# Side-chain swaps in a minibinder against the arsenical resistance operon repressor

The target is the bacterial arsenical resistance operon repressor.

Target sequence: MTPEDAEAAARVFRALGDPHRVRIVNLLANAPGPVCVCDLTPELGLSQPTVSFHLKKLVEAGLLRRERRGIWSYYWVDREALARLATIVGEGWDG

Starting binder: MSLYSAFEKIKRYRESGNKDNFYEAFAIYDEVADGDFSEEEEKLEPELIKELAKVVIEFFSEN

In silico complex, binder last:
């Protein structure tokens, strides 16, 4: 496991240390495609600024991708982040 | 709080199957990651990283 891989994994793990952020990622992982912040907000029971804050943290961690379309932003899970974690598991699995 | 507590949370999550507890190991990791680890904890961190990665992959593969 390279230092770069460890740092990337650490950012993901730290971002998952909040129940709202875990719920956001789970909702997006089960969605058939990108989801607008407007559709996420009612599901979470939080204000839109709070939801946007959590989404920013998840994008900064590399777990989510974001695309702005007009006044709304769309989010989806970054599959390469999950693939990197799978590589770490495969490389370090020796027991 | 220490890395040992994060391992314990992983164990409890797996034993209970309670998805509401998923975040707890990661919250401990976030809290301790900026601090200094003991010499023993430094040796355990690579193993914890692998276990956290497994939990993430399992969680999002099954849900």

All structures and binding effects here are computed estimates and would need experiments to confirm them.

## A27I+I57V

Next to the starting design, the A27I+I57V variant is predicted to bind the target worse. Position 27, on the binder's helix 2, grows but still reaches only target G17. Position 57, on helix 3, loses a methyl group while staying against target L85 and A86. Binder Y23 trades target G17 and D18 for V22, and binder Y29 leaves target R14. The bulkier isoleucine may displace helix 2, though neither swap is tested alone.

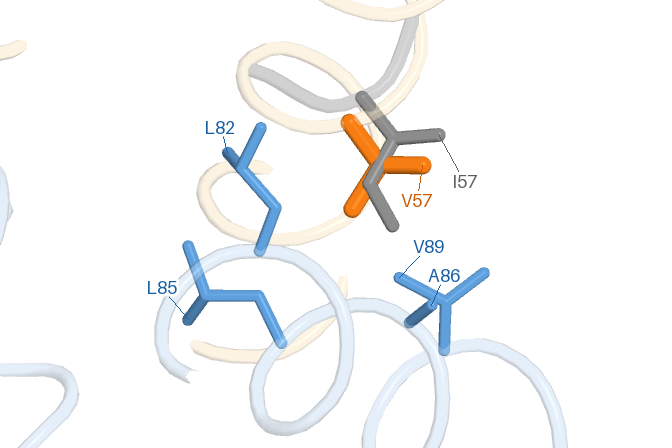
I57V beside target L85 and A86, with the old side chain gray, the new one orange and target residues blue. Here and below, any dashes link polar atoms that lie close in one sampled model; only those that persist from model to model count as bonds in the text.

## F60T

Per the model, F60T probably impairs recognition of the target. Near the end of helix 3, the binder's phenylalanine rests on target V25. Threonine instead touches target L82 and makes a backbone hydrogen bond with target R79. These contacts apparently do not make up for the loss of a large nonpolar side chain.

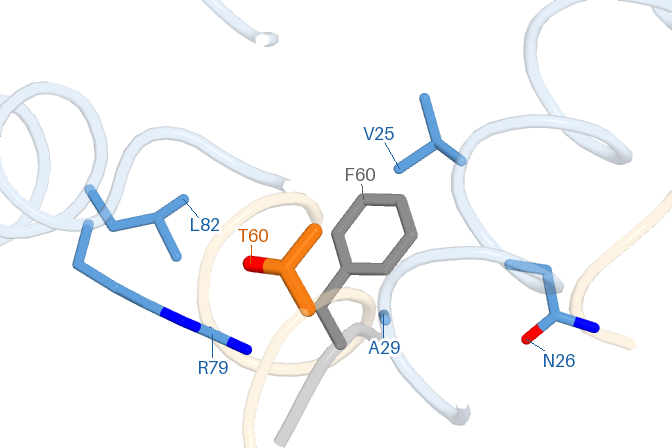
F60T with target V25, R79 and L82.

## D30E

D30E probably impairs binding, according to the prediction. Binder D30, on helix 2, lies against target R14 and forms a salt bridge with it. Glutamate keeps the charge and the packing but loses the bridge, suggesting that its extra methylene puts the carboxylate out of position. Binder Y29 also loses contact with that arginine.

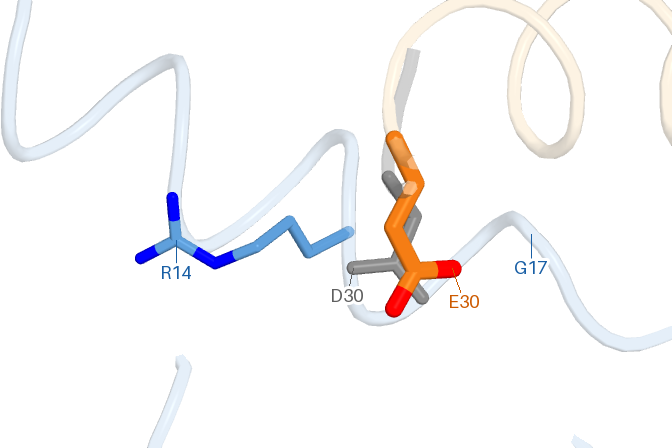
D30E with target R14 and G17.

## L52S

With L52S, the modelled binder may well bind the target less avidly. Leucine and serine both touch target F13 from helix 3, but small, polar serine offers the ring much less hydrophobic surface, a likely reason for the decline. The salt bridge from binder D30 to target R14 also disappears. The starting design remains the running best.

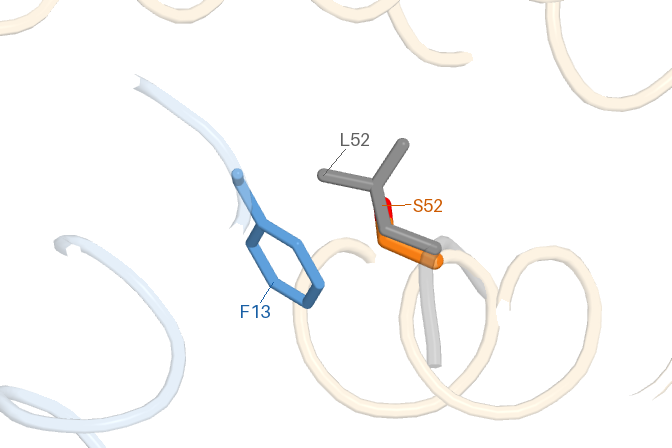
L52S next to target F13.

## V56F

Assessed computationally, the V56F binder outperforms the running best. Valine on helix 3 contacts target F13, L16 and L85. Phenylalanine keeps these partners and extends to target L82, so it probably fills this hydrophobic patch more completely. Binder I49 and K50 also pick up target A10 and M1, respectively, while binder F22 eases away from target V22. V56F is carried forward.

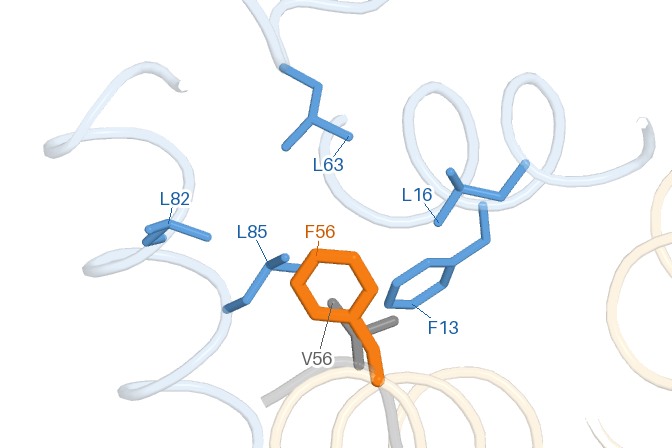
V56F among target F13, L16, L82 and L85.

## F22Y+F26M+D30N

Next to the running best, the F22Y+F26M+D30N variant is predicted to bind far worse. It cannot be placed reliably on the target, so only the old contacts offer clues. On helix 2, the swaps add a hydroxyl to a ring that grazes target V22, remove the ring lying on target F13 and L16, and neutralize a salt-bridge partner of target R14. Any of these could contribute.

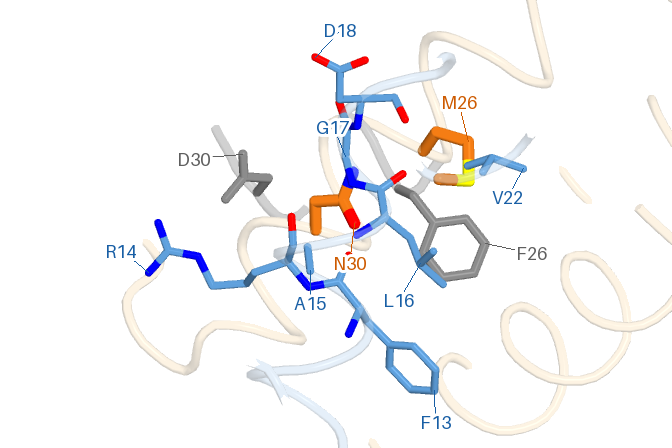
D30N and F26M laid onto the earlier design's pose, near target F13, R14 and L16.

## D30E in the V56F background

Per the model, D30E probably impairs recognition severely in this background. The binder's aspartate pairs with target R14, whereas the glutamate variant has no dependable bound arrangement. Together with the earlier D30E result, this suggests that negative charge alone is insufficient and that side-chain length matters.

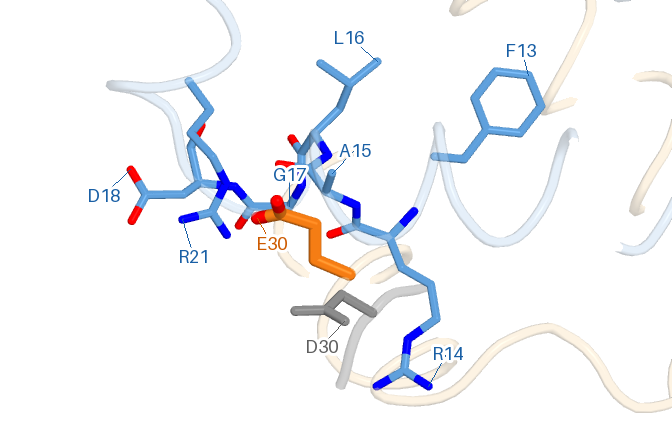
D30E superimposed on the earlier design's pose, near target R14, G17 and R21.

## S61R

S61R probably makes no difference to predicted binding. Neither serine nor arginine at this helix 3 position keeps a steady contact with the target, which may be why such a large change in size and charge is tolerated. Binder Y23 picks up target P19 without evident benefit, and the swap is not kept.

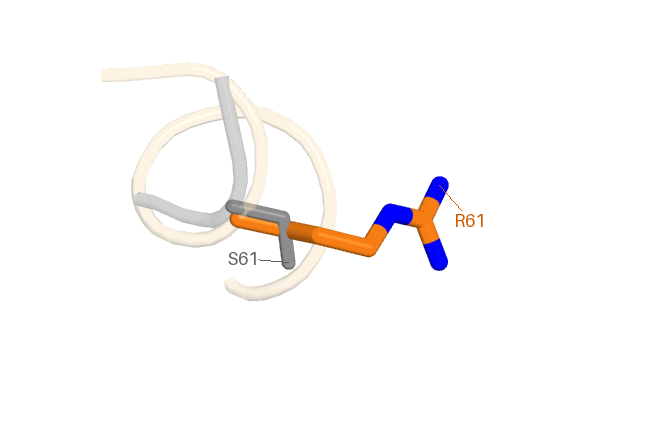
S61R, with no target residue close enough to be drawn.

## A33V+K54D

With A33V+K54D, the binder may well bind far less avidly, and the model gives it no trustworthy placement. In the running best, binder A33 on helix 2 touches target R14, and binder K54 on helix 3 lies against target V89. Branched valine could crowd the arginine, while aspartate would bring a charge close to a nonpolar surface. The two effects cannot be separated.

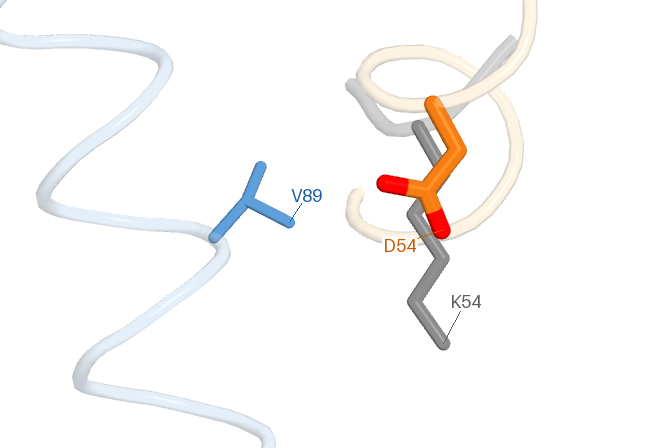
K54D beside target V89.

## Y29R+F56Y+F59M

Assessed in the model, the Y29R+F56Y+F59M binder falls far short of the running best, and its position on the target is uncertain. Binder Y29 normally covers target A10, F13 and R14, so arginine there could repel the target's own arginine. F56Y adds a hydroxyl within the hydrophobic patch, and F59M replaces a ring that only brushes target V22. The first two look more disruptive, but that is an inference.

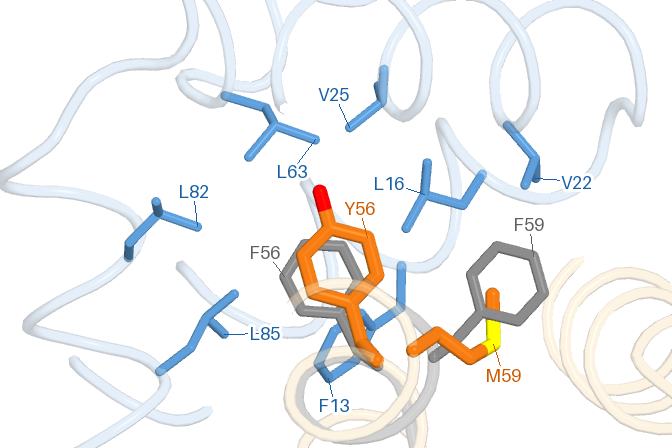
F56Y and F59M laid onto the earlier design's pose, with target F13, L16, V22 and L85.

## F22Q+A53N

Compared with the running best, the F22Q+A53N variant is expected to bind far worse, and no reliable complex emerges. Binder A53 on helix 3 sits against target F13, where a larger, polar asparagine may fit poorly. F22Q removes an aromatic ring in light contact with target V22. Either swap, or both, could be responsible.

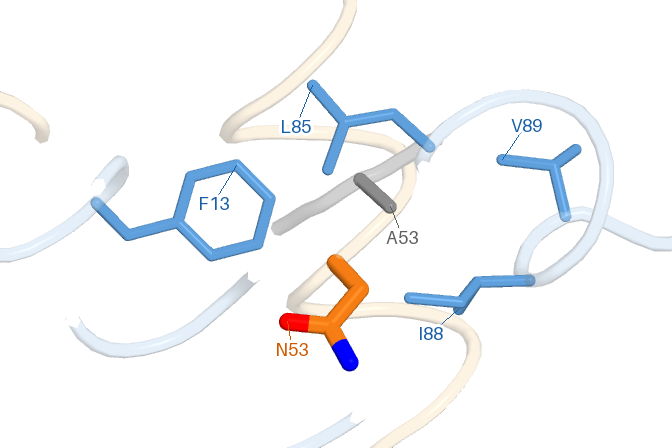
A53N superimposed on the earlier design's pose, among target F13, L85, I88 and V89.

## L52W

Per the model, L52W probably does severe damage to recognition of the target. The binder's leucine lies against target F13, but the tryptophan's contacts cannot be established. Its large, rigid indole may simply not fit. Since serine also fares poorly, this position seems to prefer a nonpolar side chain of moderate size.

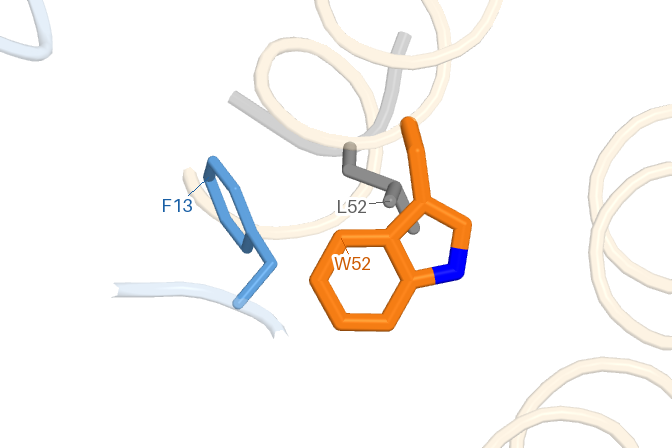
L52W next to target F13.

## A53R+F60Y

A53R+F60Y probably weakens binding greatly, with no convincing complex predicted. Arginine puts a long, charged side chain where the binder's alanine meets target F13. Tyrosine adds a hydroxyl to the ring resting on target V25 and N26. Both variants that enlarge binder position 53 fare badly, which hints at limited room, although each carries another swap. The running best still has V56F alone.

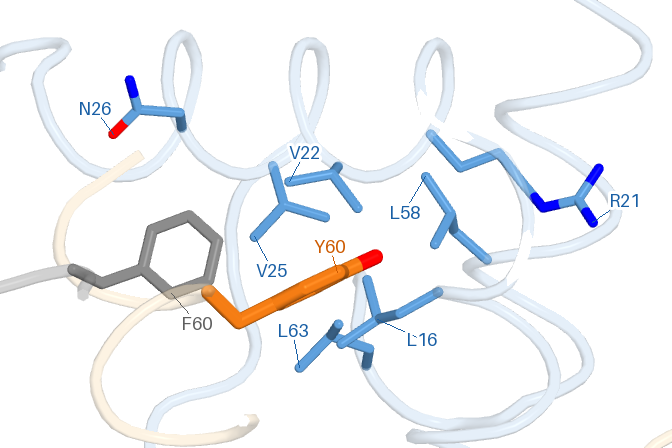
F60Y laid onto the earlier design's pose, near target V22, V25 and N26.

## Y29F+P46L+L52M

With Y29F+P46L+L52M, the binder may well bind the target more avidly, the model suggests. Binder F29 retains target A10, F13 and R14 without the hydroxyl. Early in helix 3, leucine 46 settles against target M1, which proline only grazed, and flexible methionine 52 keeps the contact with target F13.

Elsewhere, binder F22, F56 and I57 gain target V22, L63 and V89, respectively, while binder I49 loses target A10 and F13. Better nonpolar packing is a plausible explanation, but no single swap can take the credit. All three are carried forward.

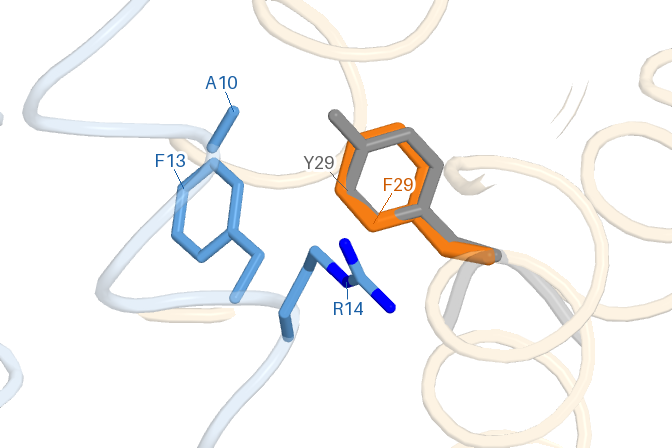
Y29F against target A10, F13 and R14.

## F22I

Assessed by prediction, the F22I binder underperforms the running best by a wide margin. The phenylalanine on helix 2 rests on target V22, whereas isoleucine finds no lasting partner. Binder F59 also leaves target V22, and binder D30 loses a backbone hydrogen bond with target R14. Hydrophobicity alone seems insufficient here: the ring's reach and shape may help seat the surrounding interface.

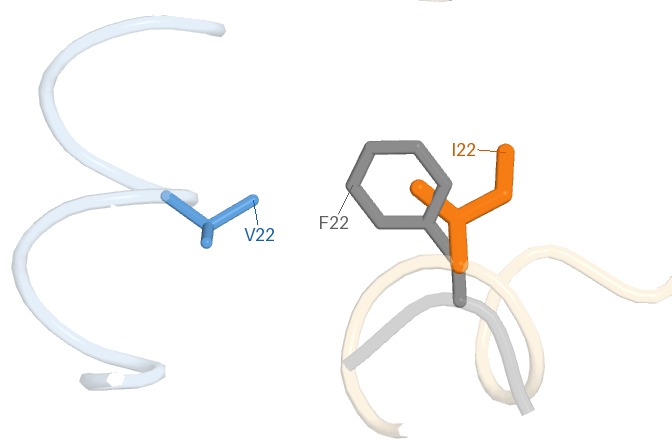
F22I beside target V22.

## F60L

Next to the running best, the F60L variant is predicted to bind the target better. Leucine keeps the phenylalanine's contacts with target V25 and N26 and adds target A29. Binder F59 gains target N26, and binder F56 shifts from target L63 and L82 to V25. Unlike threonine, leucine reduces bulk while staying strongly hydrophobic, which may let the end of helix 3 fit more snugly. F60L joins the running best.

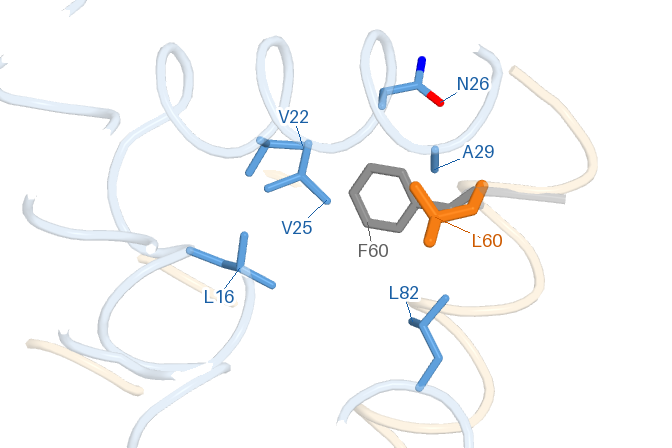
F60L with target V25, N26 and A29.

## F29Y+K54S

Per the model, F29Y+K54S probably enhances recognition of the target. The restored tyrosine covers target A10, F13 and R14 just as phenylalanine does, and serine touches target V89 just as lysine does. Binder I57 loses target L85. These contacts do not explain the gain, and neither swap is isolated. Both are carried forward.

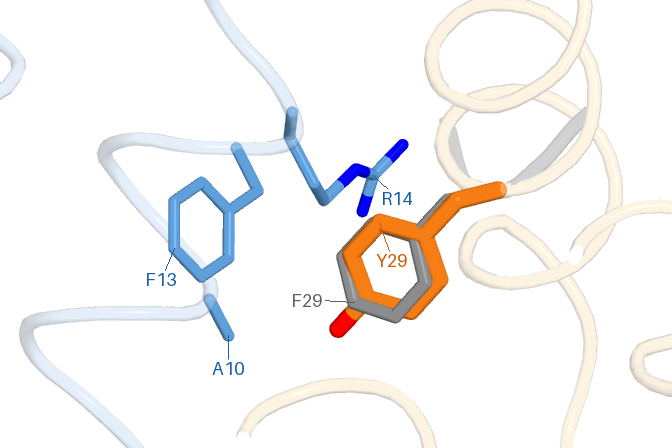
F29Y against target A10, F13 and R14.

## L60S

L60S probably causes a large drop in predicted binding. In the running best, the leucine lies against target N26 and A29, whereas serine only skims these and target N30. Binder N63 also loses its backbone hydrogen bond with target N26. As with threonine, a small polar side chain seems unable to anchor this end of the helix, and leucine stays.

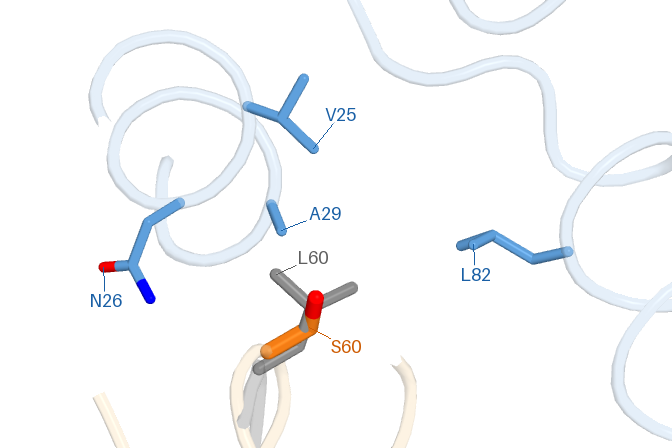
L60S with target V25, N26 and A29.

## The final design

The overall best design is P46L+L52M+K54S+V56F+F60L, with binder position 29 back at its original tyrosine. It is predicted to bind far better than the start, and its interface is modelled with confidence.

Final binder: MSLYSAFEKIKRYRESGNKDNFYEAFAIYDEVADGDFSEEEEKLELELIKEMASVFIEFLSEN

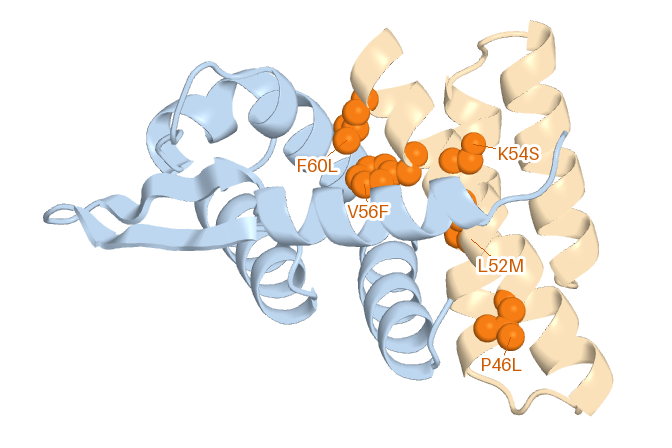
The final complex, with the target pale blue, the binder pale orange and side chains that differ from the start as orange spheres.

## What this target wants from a binder

The predictions favor a closely fitted hydrophobic cover over target F13 and L16, built from binder F26, Y29, M52, A53 and F56. Phenylalanine does better than valine at binder position 56. Position 52 accepts leucine or methionine, and position 29 tyrosine or phenylalanine. Position 53 is probably best kept small, although that evidence comes only from combined swaps.

Beside this patch, target R14 pairs with binder D30 and D34, and the predictions favor the shorter acid at position 30. Along the target helix running from V22 to A29, they favor phenylalanine at binder position 22 and leucine at 60. Binder L46, I49 and K50 add contact with target M1.

The binder changes to avoid, by these predictions, are glutamate at 30, isoleucine at 22, serine or tryptophan at 52, and small polar residues at 60.